# Shaping a nanobody against CutA

This site on CutA, the periplasmic divalent cation tolerance protein from Nitrososphaerota, poses a mixed chemical problem. Aliphatic and aromatic side chains lie among serines, glutamines and lysines, so a binder must cover greasy surface without leaving polar groups buried and unpartnered.

Target sequence: MKPVIIVSTFPSKQSVTSIAKLLVKKKLVACVNITKISSVYTWEKKIENRDEYLALFKTTKKINQY

Starting nanobody (VHH): EVQLVESGGGLVRAGGSLRLSCAASLRSFNLRIVVPGWFRQDPGKEREFVAAILTKGDDTSYPDSVKGRFTISKDNARNAVYLQMNNLKPEDTAVYYCAVLVLDVETLRFYWYWGQGTQVTVSS

The predicted pose of the binder on its target:
């Protein structure tokens, strides 16, 4: 797999920063861009709005070991 | 899809220990578990990160609130992850969730999958 940008969302700033640091430290990703977002979606037949954290992971070749 | 089943929660006195277990099952060959971990949540609050471990190697991450007291471990052959919780304090009371960050190699996306949670209650 070639290095790519992988997108994910996280439930809190604490979680995204902790996981991002782990992946950067082990060189599985070169960097992670993090931003707070508002998400709008349907849950149990209602429109919900929830804050979460978007992360863009810029992977390295080491992600290929997975 | 990934299904996660937690066990090992319960009531314990302060200073005590509990060991949580989580078994994962995957139904798709395109999915790779990259970061098994544990989160916890009080009602009305955000889920708090508690521990993570890389599937490849033994690298771990903990917040300061649990470092030195909690230990995450894994059994890759069984797709299982564990949380040993020692020297428990009343503030550790929460619902604990097993969670895995999964790479889908077809879509090139990370997804979180979550267990149903197990209650841990630490009494004074």
């Amino acid at each position: 797999m070639k290095p790519v940008i992988i997108v994910s969302t996280f439930p809190s700033k604490q979680s995204v920063t902790s996981i991002a640091k782990l992946l950067v430290k082990k060189k599985l990703v070169a960097c992670v861009n993090i931003t707070k977002i508002s998400s709008v979606y349907t849950w149990e037949k209602k429109i919900e709005n929830r804050d979460e954290y978007l992360a863009l992971f810029k992977t390295t070749k080491k992600i290929n070991q997975y | 899809e990934v299904q996660l089943v937690e066990s090992g929660g319960g009531l314990v006195r302060a200073g005590g220990s509990l060991r949580l277990s989580c078994a994962a099952s995957l139904r798709s060959f395109n999915l790779r578990i990259v970061v098994p971990g544990w989160f916890r949540q009080d009602p009305g609050k955000e889920r708090e990160f508690v521990a993570a471990i890389l599937t490849k190697g033994d690298d771990t991450s903990y917040p300061d609130s649990v470092k030195g007291r909690f230990t995450i471990s894994k059994d890759n052959a069984r797709n299982a992850v564990y949380l040993q919780m020692n020297n428990l304090k009343p503030e550790d009371t929460a619902v604990y969730y097993c969670a895995v960050l999964v790479l889908d190699v077809e879509t090139l996306r990370f997804y979180w999958y979550w267990g149903q949670g197990t209650q841990v209650t630490v009494s004074s």

Numbering is sequential along each chain and follows no antibody scheme. All structures and binding outcomes here are computed, not measured.

Initially, the binder's CDR1 loop meets target Ile19 and Tyr66, CDR2 reaches from target Leu22 and Lys26 to Tyr66, and CDR3 covers target residues including Ile6, Phe10 and Phe57. Each variant makes its swaps in the running best, beginning with this nanobody.

## Arg32Glu, Leu108Val and Trp112Met

Do these swaps damage binding to the target?

Prediction: They do; binding suffers greatly.

Before the swaps, CDR1's Arg32 rests against target Tyr66. In CDR3, Leu108 touches target Met1 and Val4, and Trp112 touches target Phe10 and Ile19. The variant cannot be placed reliably. Smaller CDR3 side chains may cover too little surface, but the charge reversal could also matter.

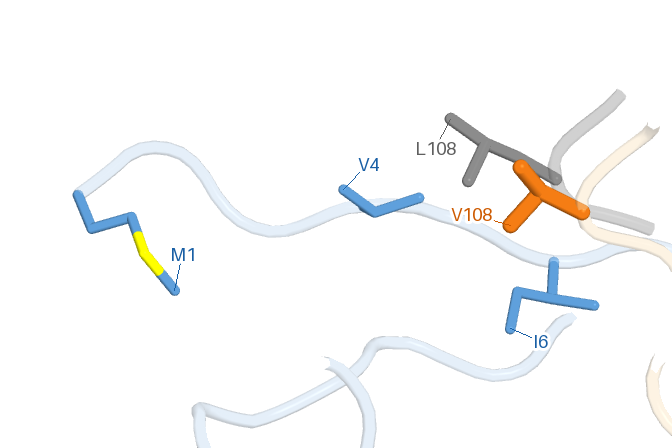
Leu108Val near target Met1, Val4 and Ile6, with the old side chain gray, the new one orange and target residues blue. Each close-up shows one of several predicted models, with close polar atoms joined by dashes; the discussion ignores those that don't recur across predictions.

## Leu54Arg and Thr60Ser

Is complex formation favoured or disfavoured by these CDR2 swaps?

Prediction: Strongly disfavoured.

Binder Leu54 nestles among target Leu22, Lys26 and Leu28, while binder Thr60 only grazes that Leu22. No dependable structure emerges. Arginine plausibly suits neither the leucines nor the positive lysine, although its effect is not isolated.

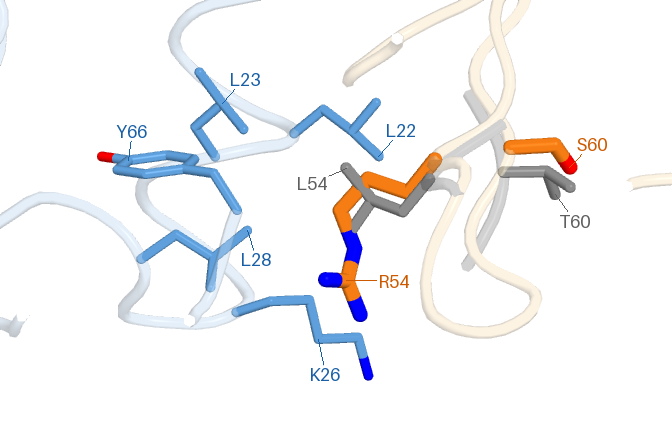
Leu54Arg and Thr60Ser with target Leu22, Lys26 and Leu28.

## Ser61Thr

What does this swap do to the strength of the complex?

Prediction: It strengthens it, and this variant becomes the running best.

In CDR2, serine hardly reaches target Ser18, whereas threonine settles against it. Binder Ala52 also gains contact with target Ile19. The added methyl group probably improves the fit against this helix while preserving a hydroxyl.

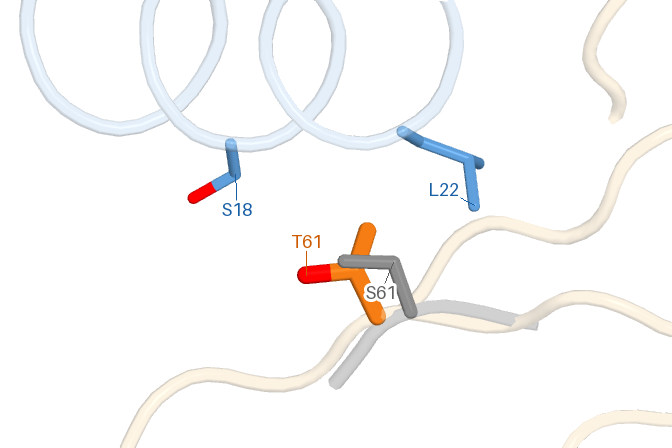
Ser61Thr with target Ser18 and Leu22.

## Lys56Ile and Tyr111Ile

Do these swaps leave binding unchanged?

Prediction: No, binding goes up, and both are carried forward.

CDR2's Lys56 lies against target Gln65 and Tyr66 and hydrogen-bonds to the Gln65 backbone. Isoleucine gives up the bond but keeps both neighbours, suggesting that nonpolar contact suffices. CDR3 position 111 has no persistent target contact before or after, yet it could contribute indirectly.

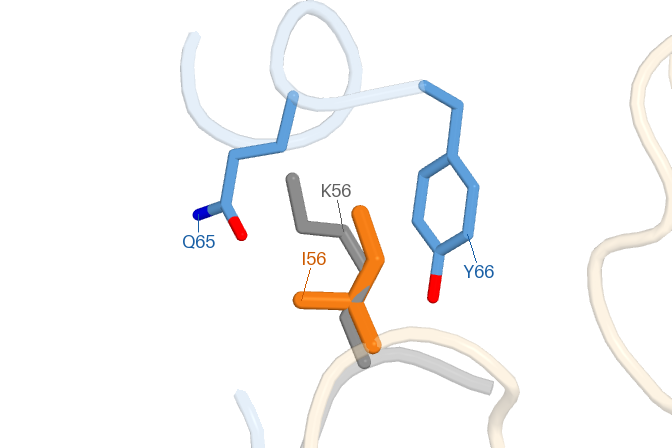
Lys56Ile with target Gln65 and Tyr66.

## Leu54Asn and Leu108Tyr

How would you characterise the effect of this pair on binding?

Prediction: Unfavourable; binding suffers.

Binder position 54 trades contact with target Leu22 and Lys26 for a hydrogen bond to target Tyr66. Binder Tyr108 keeps target Val4 and adds Met1. Elsewhere, binder Asp59 gains a salt bridge to target Lys25, but binder Leu103 leaves target Ile6. The new polar links may not repay the lost nonpolar contact.

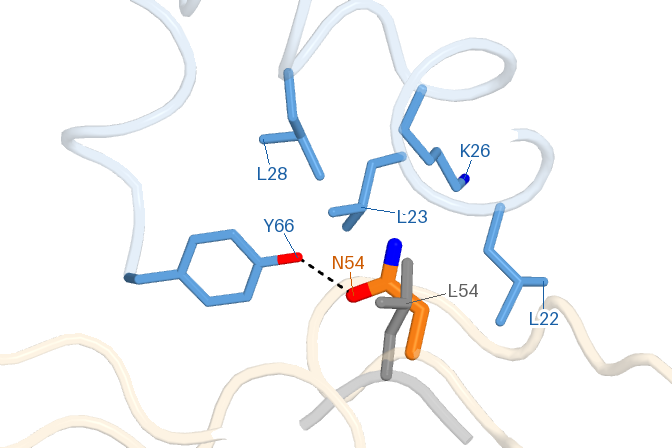
Leu54Asn with target Leu22, Lys26 and Tyr66.

## Val35Ile and Trp112Arg

Were the binder to carry these swaps, how would it fare against the target?

Prediction: Likely far worse than the running best.

CDR1's Ile35 retains target Ile19 and adds Leu23. Binder Arg112 still meets target Phe10 but lacks tryptophan's contact with Ile19, which binder Ala52 also loses. A charge on this greasy patch is a plausible cause, though crowding by isoleucine cannot be excluded.

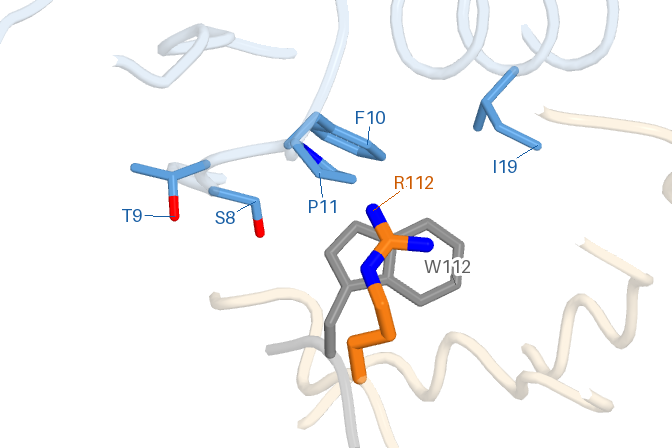
Trp112Arg with target Phe10 and Ile19.

## Leu101Ser

Does this CDR3 swap damage binding?

Prediction: It does, severely.

Binder Leu101 leans on the ring of target Phe10; with serine, no trustworthy binding arrangement is found. A small polar side chain probably cannot fill the same hydrophobic space, or supports the loop less well.

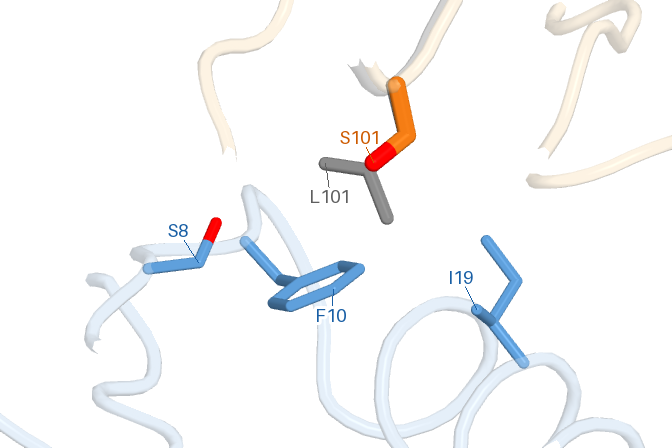
Leu101Ser with target Ser8, Phe10 and Ile19.

## Val34Ile, Ile56Ser and Trp112Leu

Do these swaps favour or disfavour complex formation?

Prediction: They strongly disfavour it.

In the running best, CDR1's Val34 and CDR2's Ile56 both touch target Tyr66, and binder Trp112 spans target Phe10 and Ile19. The variant's position is too uncertain to assign contacts. Shrinking side chains at two separate patches may be responsible, but no single swap can be blamed.

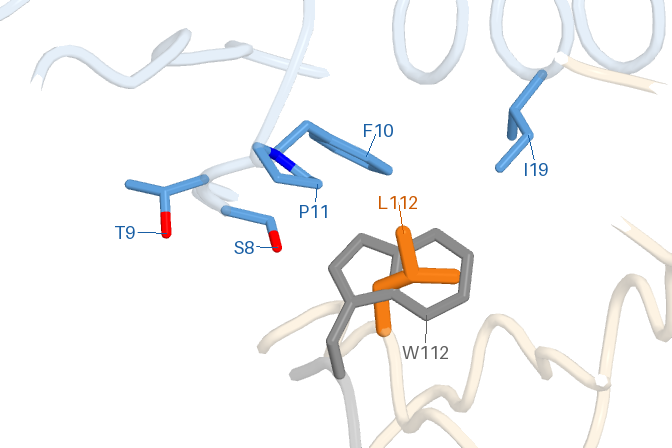
Trp112Leu with target Phe10, Pro11 and Ile19.

## Ile56Lys, Leu103Phe and Trp112Leu

What do these swaps do to the strength of the complex?

Prediction: They weaken it greatly.

Binder Lys56 recovers its hydrogen bond to the target Gln65 backbone, and CDR3's Phe103 keeps target Ile6 while adding Ile63. Binder Leu112 reaches target Phe10 but not Ile19, and binder Phe110 loses its backbone hydrogen bond with target Val7. Leucine may be too small to replace tryptophan, although the other swaps could share the cost.

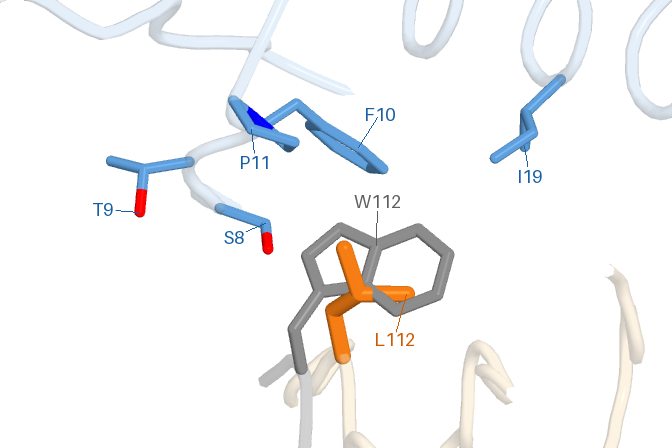
Trp112Leu with target Ser8, Phe10 and Ile19.

## Leu31Ser, Pro36Ser and Thr107Glu

Is binding unchanged by these swaps?

Prediction: No, it goes up, and all three join the running best.

Positions 31 and 36 in CDR1 and 107 in CDR3 make no lasting target contact in either design. Elsewhere, binder Arg32 gains a hydrogen bond to the target Tyr66 backbone, and binder Val105 and Leu108 pick up target Met1 and Ile6, respectively. Binder Leu101 eases away from target Phe10. Direct contacts do not explain the gain; altered loop shape might.

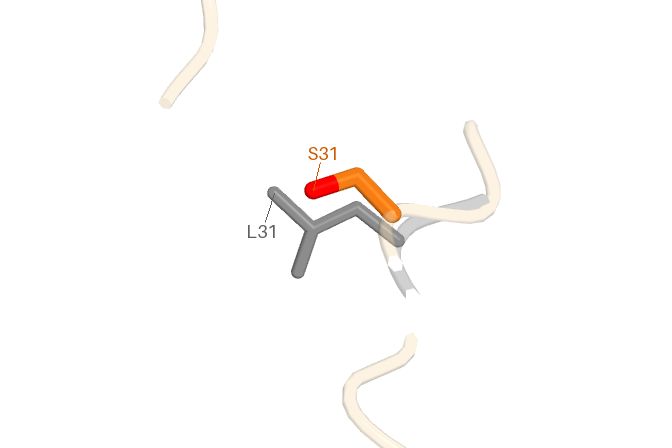
Leu31Ser, with no target residue near enough to be drawn.

## Leu101Tyr

How would you describe this swap's effect on binding?

Prediction: Highly unfavourable; binding falls sharply.

Binder Leu101 now only brushes target Ser8 and Phe10. Tyrosine hydrogen-bonds to that serine and presses against target Phe10 and Ile19. However, binder Val35 and Ala52 lose target Ile19, and binder Thr61 loses target Ser18. The larger ring seems to make its contacts by displacing other binder residues from the helix.

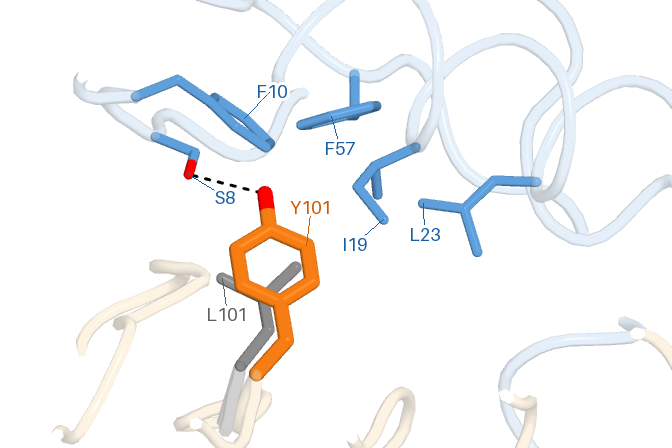
Leu101Tyr with target Ser8, Phe10 and Ile19.

## Phe110Tyr

Were the binder to carry this swap, how would it compare with the running best?

Prediction: It would likely bind worse.

CDR3's Phe110 sits against target Ile6 and Phe57, while its backbone hydrogen-bonds to target Val7 and Ser8. Tyrosine preserves all this and adds contact with Ser8, but the binder loses contacts with target Leu28, Gln65 and Met1. Accommodating a hydroxyl in these largely nonpolar surroundings may shift the interface.

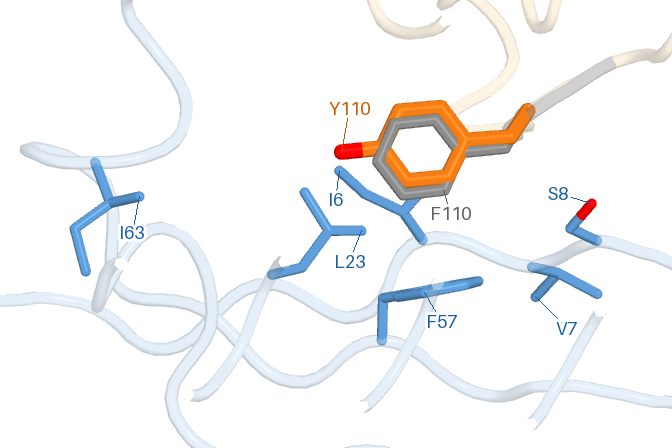
Phe110Tyr with target Ile6, Val7, Ser8 and Phe57.

## Asp59Gln

Does this CDR2 swap harm binding to the target?

Prediction: It does; binding suffers greatly.

Binder Asp59 forms a salt bridge with target Lys26. Neutral glutamine still touches that lysine and also reaches target Leu22, but cannot pair charges. Losing the salt bridge is the likeliest explanation.

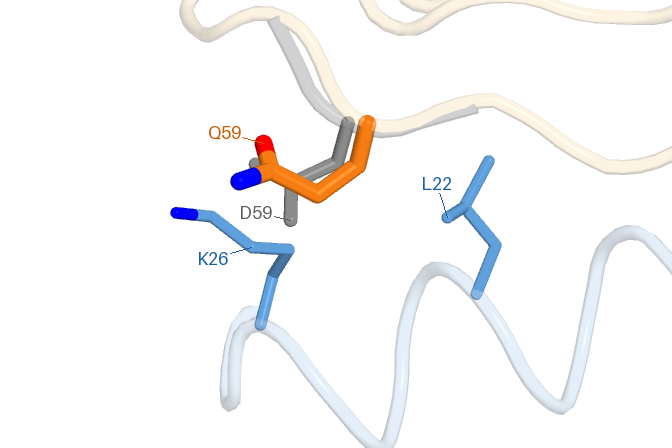
Asp59Gln with target Leu22 and Lys26.

## Arg32Glu and Phe110Arg

Is complex formation favoured or disfavoured by this pair?

Prediction: Heavily disfavoured.

Binder Glu32 loses arginine's hold on target Tyr66. Binder Arg110 takes up that tyrosine instead, hydrogen-bonding to its backbone, and abandons target Ile6 and Phe57 along with the bonds to Val7 and Ser8. A charged side chain appears unsuited to the hydrophobic strand surface, though both swaps may contribute.

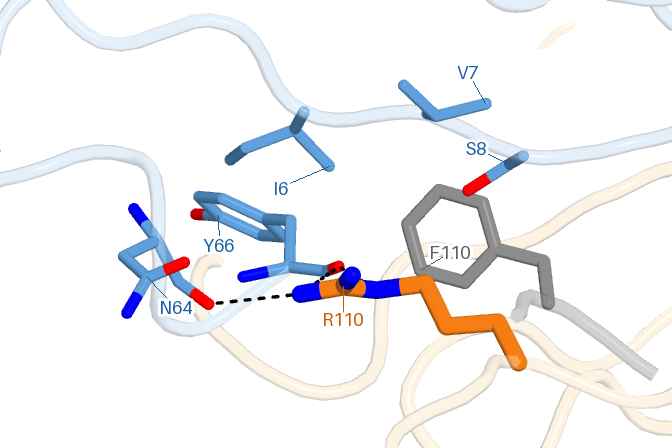
Phe110Arg with target Ile6, Val7, Ser8 and Tyr66, the old binder laid onto the new pose.

## Ile56Leu

What does this swap do to the strength of the complex?

Prediction: Nothing notable, so the running best keeps Ile56.

Both isomers rest against target Gln65 and Tyr66. This end of the target seems indifferent to where the aliphatic side chain branches.

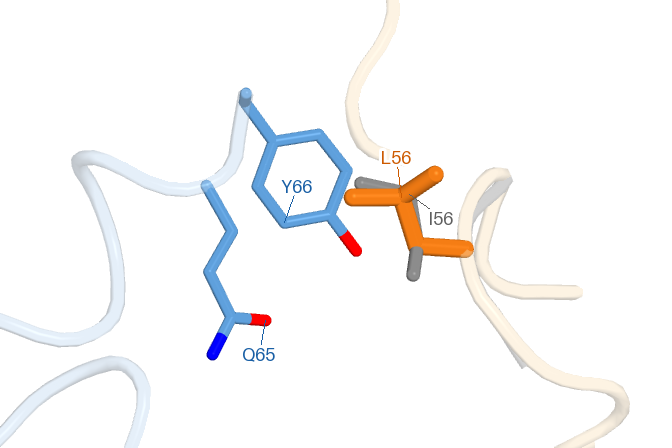
Ile56Leu with target Gln65 and Tyr66.

## Leu101Asp and Phe110Tyr

Do these swaps leave binding unchanged?

Prediction: No, binding drops steeply.

Binder Leu101 lies at the edge of target Ser8 and Phe10, and binder Phe110 covers target Ile6 and Phe57. Their replacements yield no reliable complex. Phe110Tyr alone has a smaller predicted cost, so aspartate probably adds harm by bringing charge into a hydrophobic space.

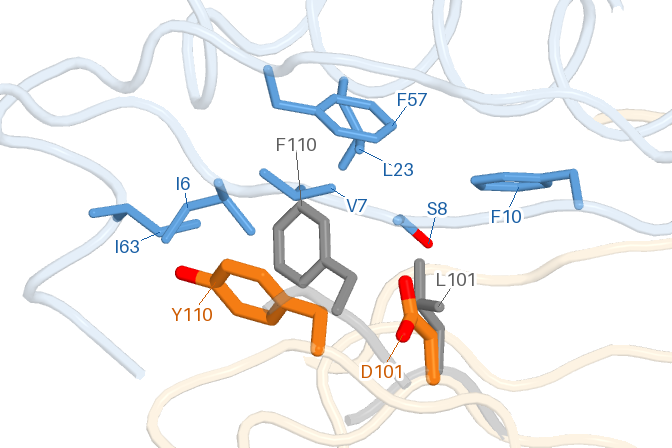
Phe110Tyr and Leu101Asp with target Ile6, Phe10 and Phe57, the variant laid onto the earlier design's pose.

## Thr55Ile and Phe110Trp

How would you characterise the effect of these swaps?

Prediction: Unfavourable; binding declines.

CDR2's Thr55 skims target Tyr66, while isoleucine finds no consistent partner. Binder Trp110 keeps phenylalanine's contacts and adds target Leu23 and Ile63. Meanwhile, binder Val34, Leu54 and Ile56 lose target Tyr66, Leu28 and Gln65, respectively. Either the bulkier ring or the CDR2 swap could be unsettling these loops.

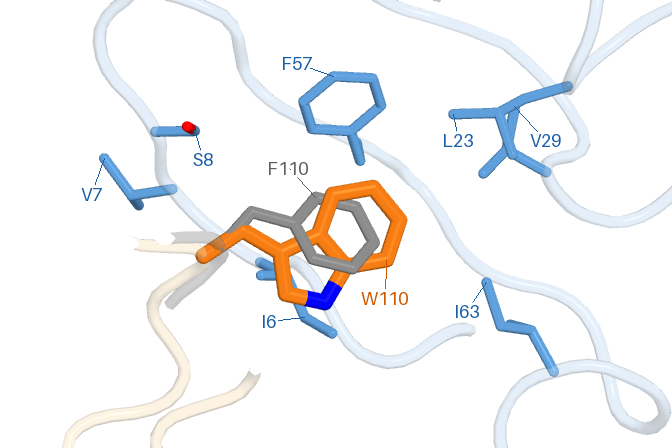
Phe110Trp with target Ile6, Leu23, Phe57 and Ile63.

## Arg32Gly, Thr61Ser and Arg109Val

Were the binder to carry these swaps, how would it fare?

Prediction: Likely worse than the running best, which stays in place.

Binder Gly32 gives up target Tyr66, and binder Ser61 only grazes target Ser18 and Leu22. CDR3's Val109 meets target Val7 more fully than arginine does. Binder Ala52 loses target Ile19, mirroring its gain with Ser61Thr, so undoing that swap probably explains part of the decline.

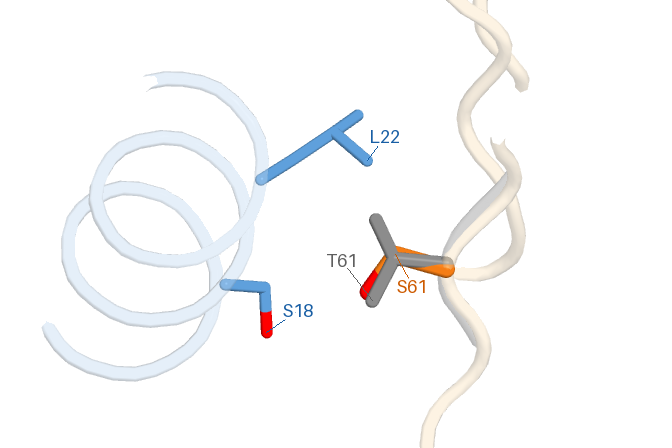
Thr61Ser with target Ser18 and Leu22.

## The overall best design

The best design carries Leu31Ser, Pro36Ser, Lys56Ile, Ser61Thr, Thr107Glu and Tyr111Ile. Its interface is modelled with confidence, and it is predicted to bind far better than the starting nanobody.

Final sequence: EVQLVESGGGLVRAGGSLRLSCAASLRSFNSRIVVSGWFRQDPGKEREFVAAILTIGDDTTYPDSVKGRFTISKDNARNAVYLQMNNLKPEDTAVYYCAVLVLDVEELRFIWYWGQGTQVTVSS

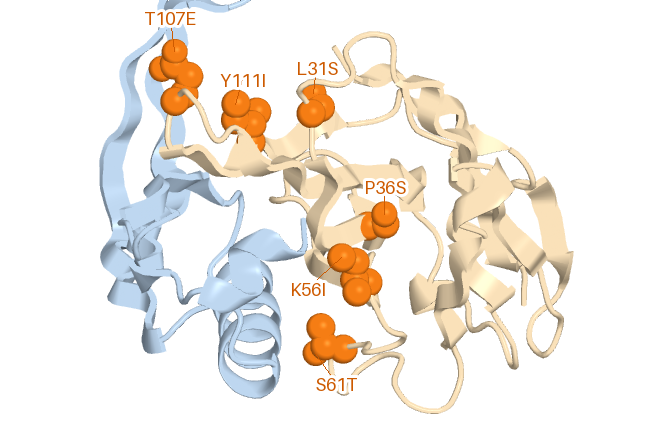
The whole final complex, with the target pale blue, the binder pale orange and side chains that differ from the start as orange spheres.

## What this target wants from a binder

The predictions favour closely sized hydrophobic side chains in CDR3. Binder Phe110 covers target Ile6 and Phe57 while its backbone pairs with the target strand at Val7; even an added hydroxyl is costly. Binder position 101 prefers leucine to small polar serine or bulky tyrosine. Binder Trp112 bridges target Phe10 and Ile19, and every variant replacing it is predicted to bind far worse, although none changes it alone.

In CDR2, the predictions favour a negative charge at 59 opposite target Lys26, threonine at 61 against target Ser18, and isoleucine or leucine at 56 beside target Gln65 and Tyr66. Combined swaps also suggest keeping binder Leu54 among the target's leucines and binder Arg32 at target Tyr66.

They argue against putting charge on the hydrophobic patches, removing the salt bridge, or enlarging side chains that gain contacts at their neighbours' expense. Polar residues appear more welcome away from the interface, at binder positions 31, 36 and 107, where they help as a group.